Engineer: The target is the molecular chaperone Hsp90 from Bacillota, possibly just one domain of it: MNKEILNEVVEFTHELLKTPTCCQELKDVANEWLNAIGSENEKVMTEKYVAELKEDIMPIENLIAFADSKAGQDYFGEKTAKDIVVHSKEIQAQGAQYCDCPACAIVEKILKKCGEIK

The starting design is a 73-residue minibinder: MTVEEFLAAVRREKQENPGLSIDEIFENLAPMIDELADSVAEALSGEEGFPSKKEINSILYQAARFSLEELEQ

Modelled complex:
């Protein structure tokens, strides 16, 4: 990872750490990665961070499938589930590959900057 | 607790403090959200294709945003 890309990912990572939808497990890995920059562990921790980011980001298809499911309707209610499906299909048609919540939006930016997704 | 109770809490936060953003409301309710996400993830565990706890947080955010949009109408 070149220095300019690294600096951008660091900036996005600080933004991610402030995000209300970012779970604690991802915050822990993100902080571990930040602490490893410049050390002999940087490469290993970068691989760990990327793997965690990929695990946490929600593909738009998965959001649609769940919200459209019986379980989604049972847990979130028919109206809310339908609203989520409608919104998710709308942004998917506009080119979105992932959920547009704040955490997912930042994770997408990080993964694209790292060259891990298109 | 239930998703309905969570959404009621979101609406109450906005009504009591109209200047709060959805992000601030999410921060204020973080312990509730964490507990709810654990509960939903556990209830859905073992079912193929169902969301992880991390993905449930994203879904809860979407649900809260549409609940607040209804409040504004």
């Amino acid at each position: 990872m070149n220095k300019e890309i690294l600096n951008e990912v660091v900036e996005f990572t600080h933004e991610l750490l402030k995000t209300p939808t970012c779970c604690q497990e991802l915050k822990d890995v993100a902080n571990e990665w930040l602490n490893a920059i410049g050390s002999e562990n940087e490469k290993v921790m970068t691989e760990k961070y990327v793997a965690e980011l990929k695990e946490d980001i929600m593909p738009i298809e998965n959001l649609i499938a769940f919200a459209d499911s019986k379980a989604g309707q049972d847990y979130f209610g028919e109206k809310t589930a339908k609203d989520i499906v409608v919104h998710s299909k709308e942004i998917q048609a506009q080119g979105a590959q992932y959920c547009d919540c704040p955490a997912c939006a930042i994770v997408e930016k990080i993964l694209k900057k790292c060259g891990e997704i298109k | 607790m239930t998703v309905e109770e969570f959404l009621a809490a979101v609406r109450r936060e906005k009504q009591e403090n109209p200047g709060l953003s959805i992000d601030e409301i999410f921060e204020n309710l973080a312990p509730m959200i964490d507990e709810l996400a654990d509960s939903v993830a556990e209830a859905l565990s073992g079912e193929e294709g169902f969301p992880s706890k991390k993905e449930i947080n994203s879904i809860l955010y979407q649900a809260a945003r549409f609940s607040l949009e209804e409040l504004e109408q």

How does it sit?

Analyst: All structures and outcomes here come from prediction, with nothing measured. The binder's third helix makes most of the contacts, running from the target's Cys23 and Asp56 past Met58 and Phe76 to His87 and Asp100. Its other helices and a loop rest against the target's Pro20, Phe66 and Tyr75.

Engineer: What about glutamine in place of both Lys54 and Glu55 in the binder's third helix?

Analyst: Lys54 lies against the target's Cys23 and forms salt bridges with its Glu52 and Asp56, while the binder's Glu55 touches target Met58. The mutant outperforms the start in silico and becomes the reference. Gln54 hydrogen-bonds to the target backbone at Thr21 and Cys23, and Gln55 does so at target Glu55 and Ile57. Neutral amides probably suit these accessible backbone groups, though neither mutation can be credited alone.

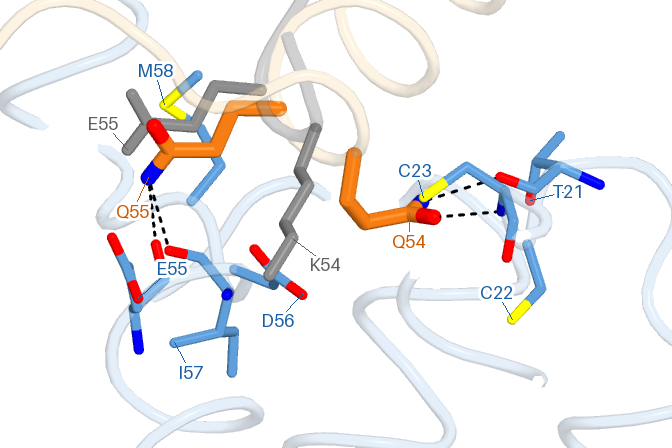
Glutamine in place of Lys54 and Glu55 near target Thr21, Cys23, Glu55 and Ile57, with old side chains gray, new ones orange and target residues blue. These views use one predicted model apiece and draw its polar contacts as dashes; the text follows the consensus of the predictions, so the two can differ.

Engineer: And asparagine in place of Ser52, in the loop before that helix?

Analyst: The serine hydrogen-bonds to target Asp56. Predicted binding is stronger with asparagine, so this is the new reference. Asn52 keeps that bond and adds one to the backbone of target Glu55, plausibly because an amide offers more bonding groups than a hydroxyl.

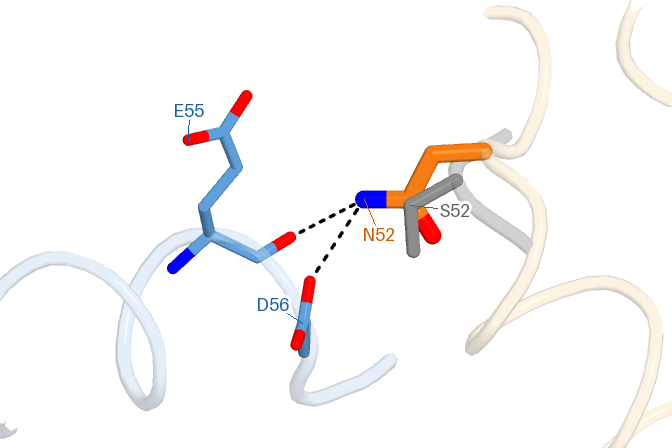
Asparagine in place of Ser52, beside target Glu55 and Asp56.

Engineer: Arginine in place of the binder's Phe66, late in the third helix?

Analyst: The ring rests on the target's Asp83, Ile84 and His87. The mutation is predicted to be helpful and joins the reference. Arg66 forms a salt bridge with Asp83, although it also nears the target's positive Lys79. The gain could come from the new charge or simply from taking an aromatic ring off a partly charged patch.

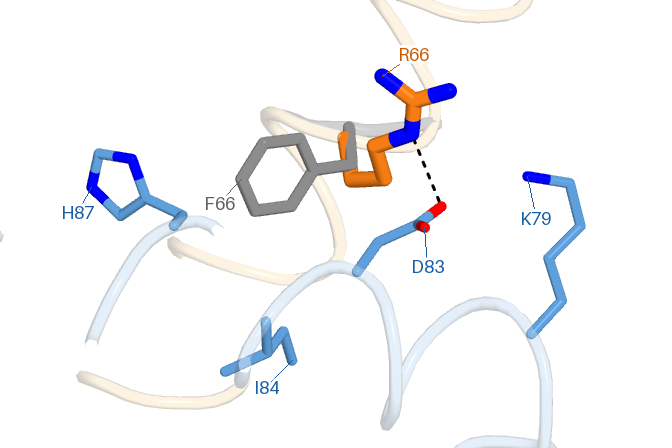
Arginine in place of Phe66, with target Lys79, Asp83, Ile84 and His87.

Engineer: Tryptophan in place of Phe50, in the binder's loop?

Analyst: Phe50 contacts the target's Phe66 and Ala71. The predicted effect is neutral, and the reference stands. Tryptophan stays on Phe66 but trades Ala71 for target Met58 and Asn62, apparently an even exchange.

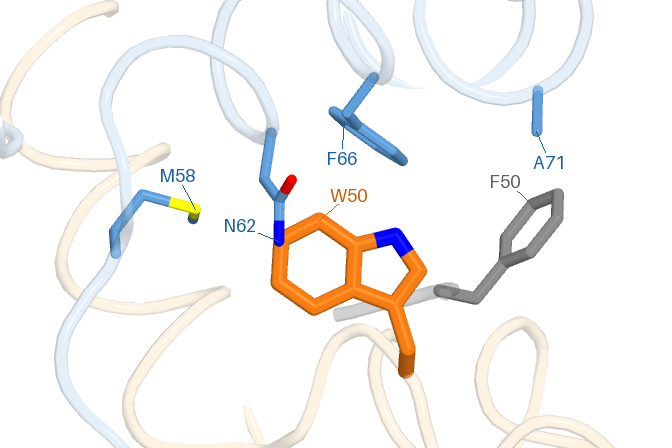
Tryptophan in place of Phe50, among target Met58, Asn62, Phe66 and Ala71.

Engineer: Tryptophan in place of Ala43, in the second helix?

Analyst: Ala43 only grazes target Tyr75 in the reference. This mutant underperforms in silico and is dropped. The tryptophan finds no lasting target contact. It may be too bulky, but the contacts don't explain the loss.

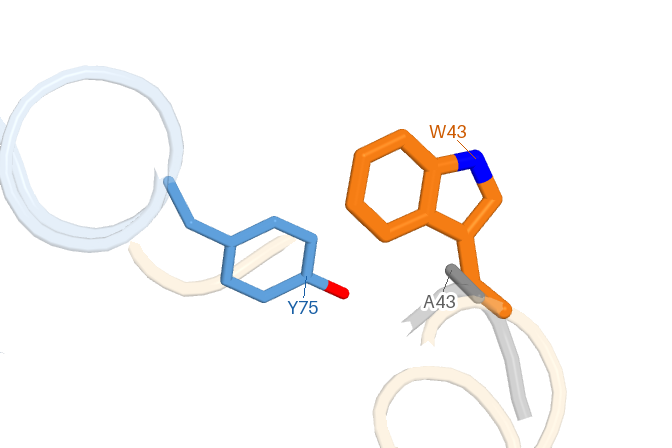
Tryptophan in place of Ala43, near target Tyr75.

Engineer: Serine in place of the binder's Arg65?

Analyst: Arg65 hydrogen-bonds to target His87 and pairs with target Asp100. The swap is predicted to be harmless, without improving on the reference. Serine loses both partners, while the binder's Arg66 gives up its salt bridge and settles against target Ile84 and His87, perhaps compensating.

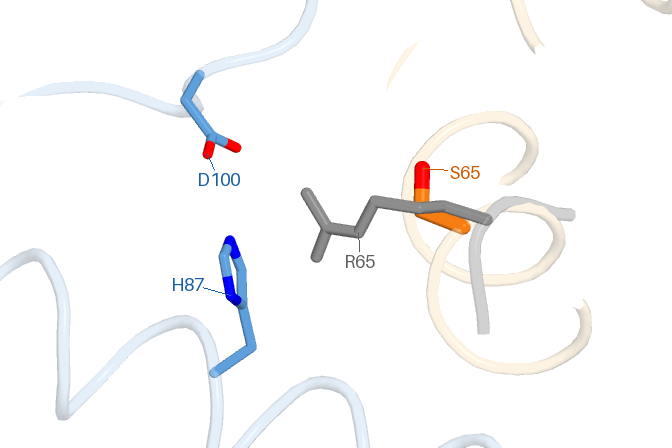
Serine in place of Arg65, with target His87 and Asp100.

Engineer: Aspartate in place of Glu27, in the second helix?

Analyst: Glu27 sits against target Pro20. Predicted binding is about the same, so glutamate stays. The shorter acid still reaches the proline, suggesting that length matters little.

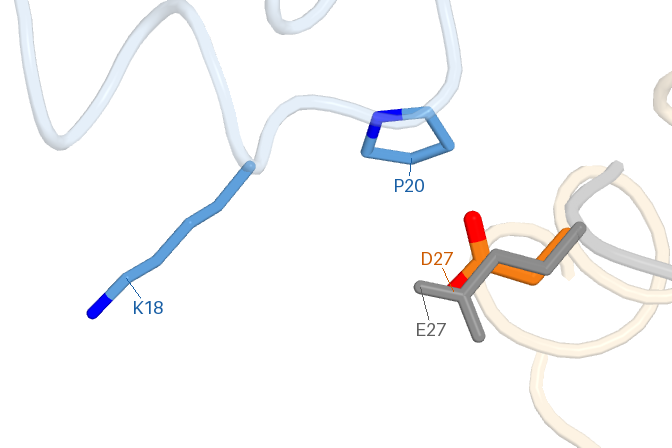
Aspartate in place of Glu27, near target Lys18 and Pro20.

Engineer: Proline in place of Ala63, within the third helix?

Analyst: The alanine touches target Phe76. The mutant is level with the reference in silico and is not kept. Proline contacts target Thr80 and Ile84 instead, and the binder's Gln62 shifts toward target His87. Proline usually strains a helix, but no net cost shows here.

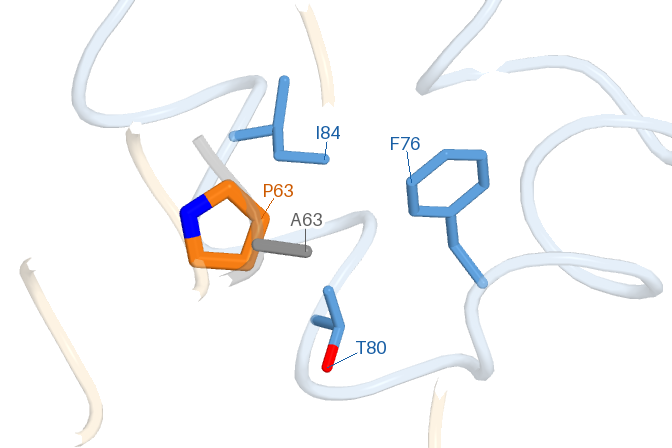
Proline in place of Ala63, with target Phe76, Thr80 and Ile84.

Engineer: Glutamate in place of Leu7, in the first helix?

Analyst: Leu7 just brushes target Thr80. The predicted effect is negligible, and leucine remains. Glu7 hydrogen-bonds to Thr80, but the binder's Arg65 and Arg66 change partners and its Ala63 leaves target Phe76, so gains and losses may cancel.

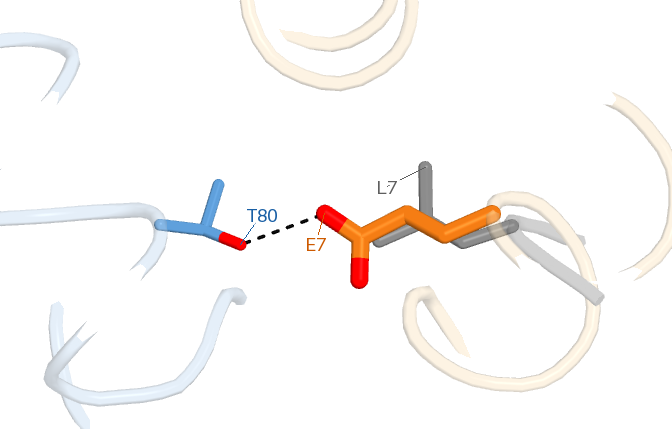
Glutamate in place of Leu7, beside target Thr80.

Engineer: Leucine in place of the binder's Ile22?

Analyst: This second-helix residue has no consistent contact with the target. Predicted binding hardly changes, nor does the reference. Leucine makes no steady contact either, as might be expected of a similar side chain away from the interface.

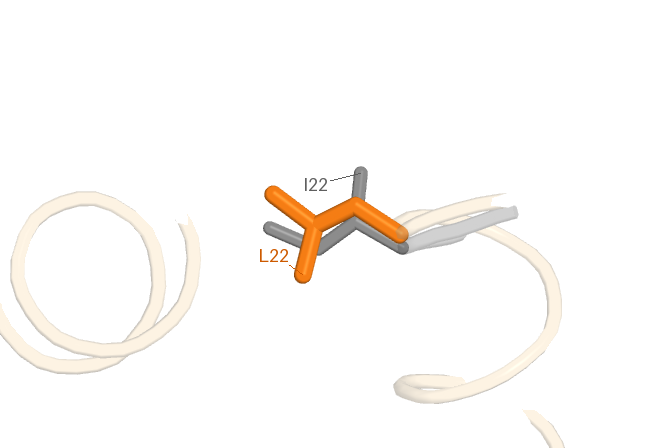
Leucine in place of Ile22, with no target residue close enough to draw.

Engineer: Valine in place of the binder's Glu27?

Analyst: That is the glutamate against target Pro20. The mutation is predicted to be harmless but brings no gain, so it is set aside. Valine scarcely reaches the proline, which suggests that neither this contact nor the charge contributes much.

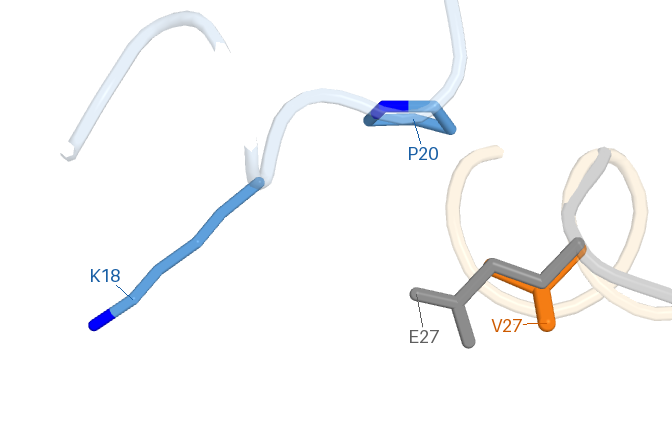
Valine in place of Glu27, near target Lys18 and Pro20.

Engineer: Aspartate in place of Glu27 together with lysine in place of Arg66?

Analyst: They touch the target's Pro20 and Asp83, respectively. The mutant is expected to bind about as well as the reference, which is retained. Both contacts survive, but Lys66 forms no salt bridge, hinting that the bridge is dispensable.

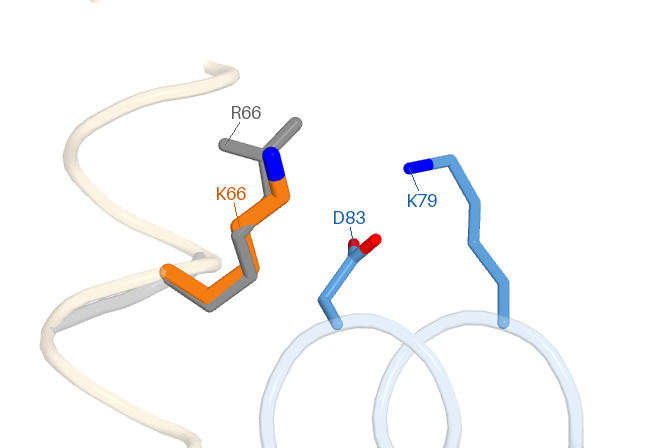
Lysine in place of Arg66, with target Lys79 and Asp83.

Engineer: Valine in place of the binder's Arg66?

Analyst: The arginine pairs with target Asp83, close to Lys79. Predicted binding again holds steady, and arginine stays. Valine touches Asp83 with no charge at all, so the earlier gain probably owes more to removing phenylalanine than to adding a salt bridge.

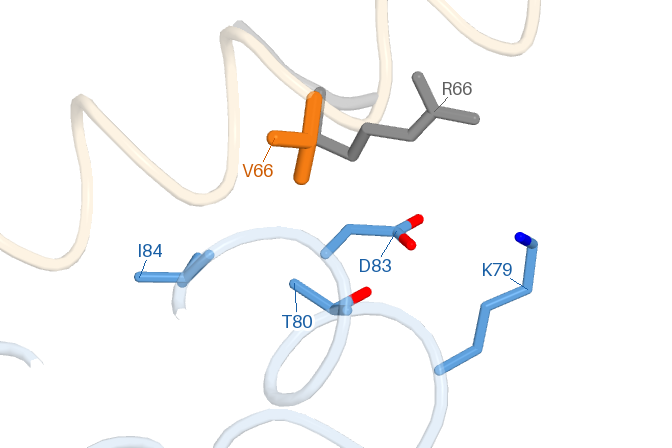
Valine in place of Arg66, with target Lys79, Thr80, Asp83 and Ile84.

Engineer: Arginine in place of Gln54 and isoleucine in place of Gln55?

Analyst: Both binder glutamines hydrogen-bond to the target backbone. This mutant is expected to be a far weaker binder and is discarded. Arg54 forms salt bridges with the target's Glu52, Glu55 and Asp56, and Ile55 lies against its Met58 and Phe66. Both lose their backbone bonds, which the new contacts apparently cannot replace.

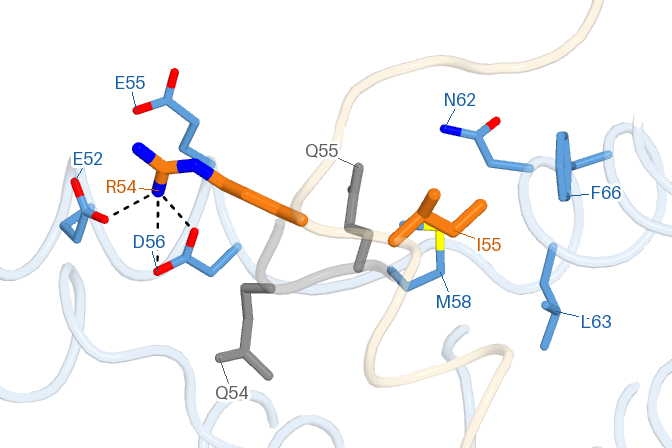
Arginine in place of Gln54 and isoleucine in place of Gln55, with target Glu52, Glu55, Asp56, Met58 and Phe66.

Engineer: And isoleucine in place of Gln55 alone?

Analyst: Gln55 bonds to the backbone of target Glu55 and Ile57 and touches Met58. The predicted effect is strongly negative, so glutamine stays. Isoleucine contacts target Asp56 and Met58, but its side chain cannot hydrogen-bond, the likely cause. This mutation suffices for a large drop, leaving Arg54's own effect unknown.

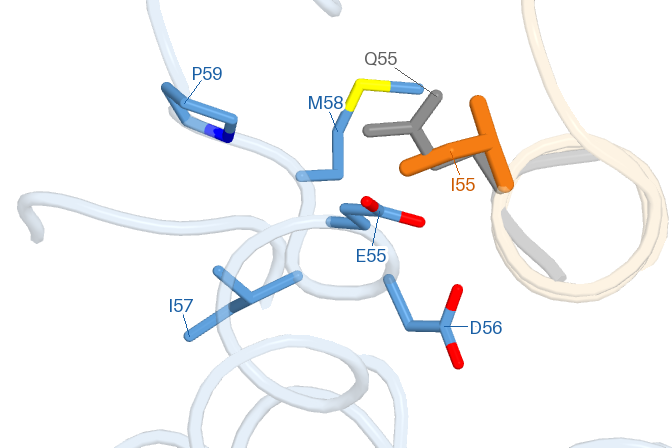
Isoleucine in place of Gln55, with target Glu55, Asp56, Ile57 and Met58.

Engineer: Tyrosine in place of Asp34, in the second helix, plus tryptophan in place of Phe50?

Analyst: Asp34 lies near the target's like-charged Glu25, and Phe50 rests on its Phe66 and Ala71. Predicted binding is weaker, and the pair is rejected. Tyr34 only skims target Cys22, Cys23, Gln24 and Lys27, while Trp50 sits as it does alone. Since that mutation is neutral by itself, suspicion falls on the tyrosine or the combination, though the contacts give no clear reason.

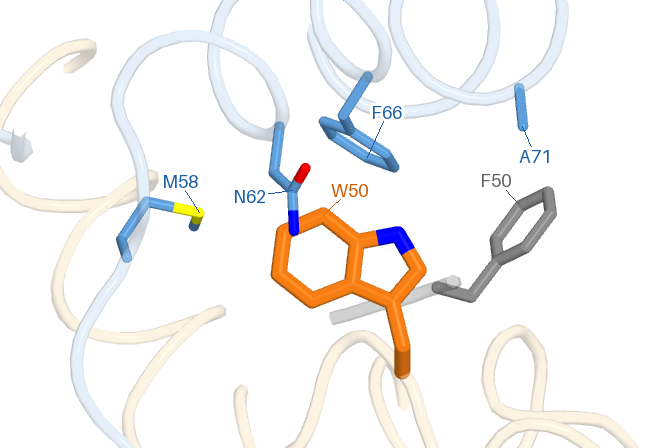
Tryptophan in place of Phe50, with target Met58, Asn62, Phe66 and Ala71.

Engineer: Which design comes out best overall?

Analyst: The one carrying Asn52, Gln54, Gln55 and Arg66, which far outperforms the start in silico and has a confidently predicted interface: MTVEEFLAAVRREKQENPGLSIDEIFENLAPMIDELADSVAEALSGEEGFPNKQQINSILYQAARRSLEELEQ

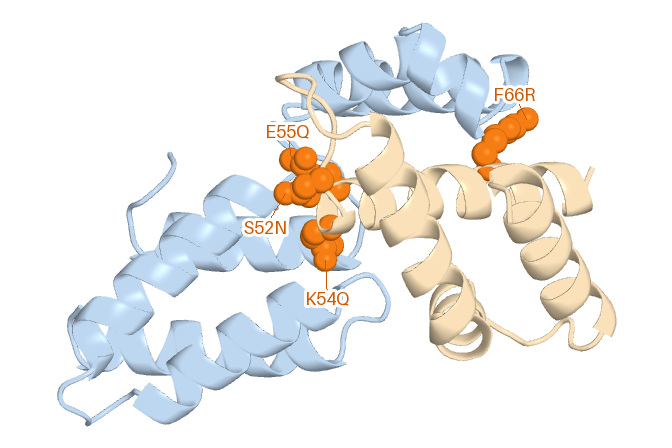
The final complex, with the target pale blue, the binder pale orange and side chains that differ from the start as orange spheres.

Engineer: So what does this target want from a binder?

Analyst: The predictions favor neutral amides at binder positions 52, 54 and 55, hydrogen-bonding to the target backbone at Thr21, Cys23, Glu55 and Ile57. The evidence is clearest for Gln55. Around them, the binder's Val3, Val40, Leu44, Phe50, Ile59 and Leu60 cover the hydrophobic patch formed by target Phe66, Tyr75 and Phe76, though of these only Phe50 is varied.

At binder position 66, arginine, lysine and valine fare alike, and phenylalanine seems best avoided. Positions 27 and 65 tolerate the changes tried. The predictions disfavor tryptophan at 43, tyrosine at 34 combined with tryptophan at 50, and above all isoleucine at 55, which gives up hydrogen bonds to the target backbone.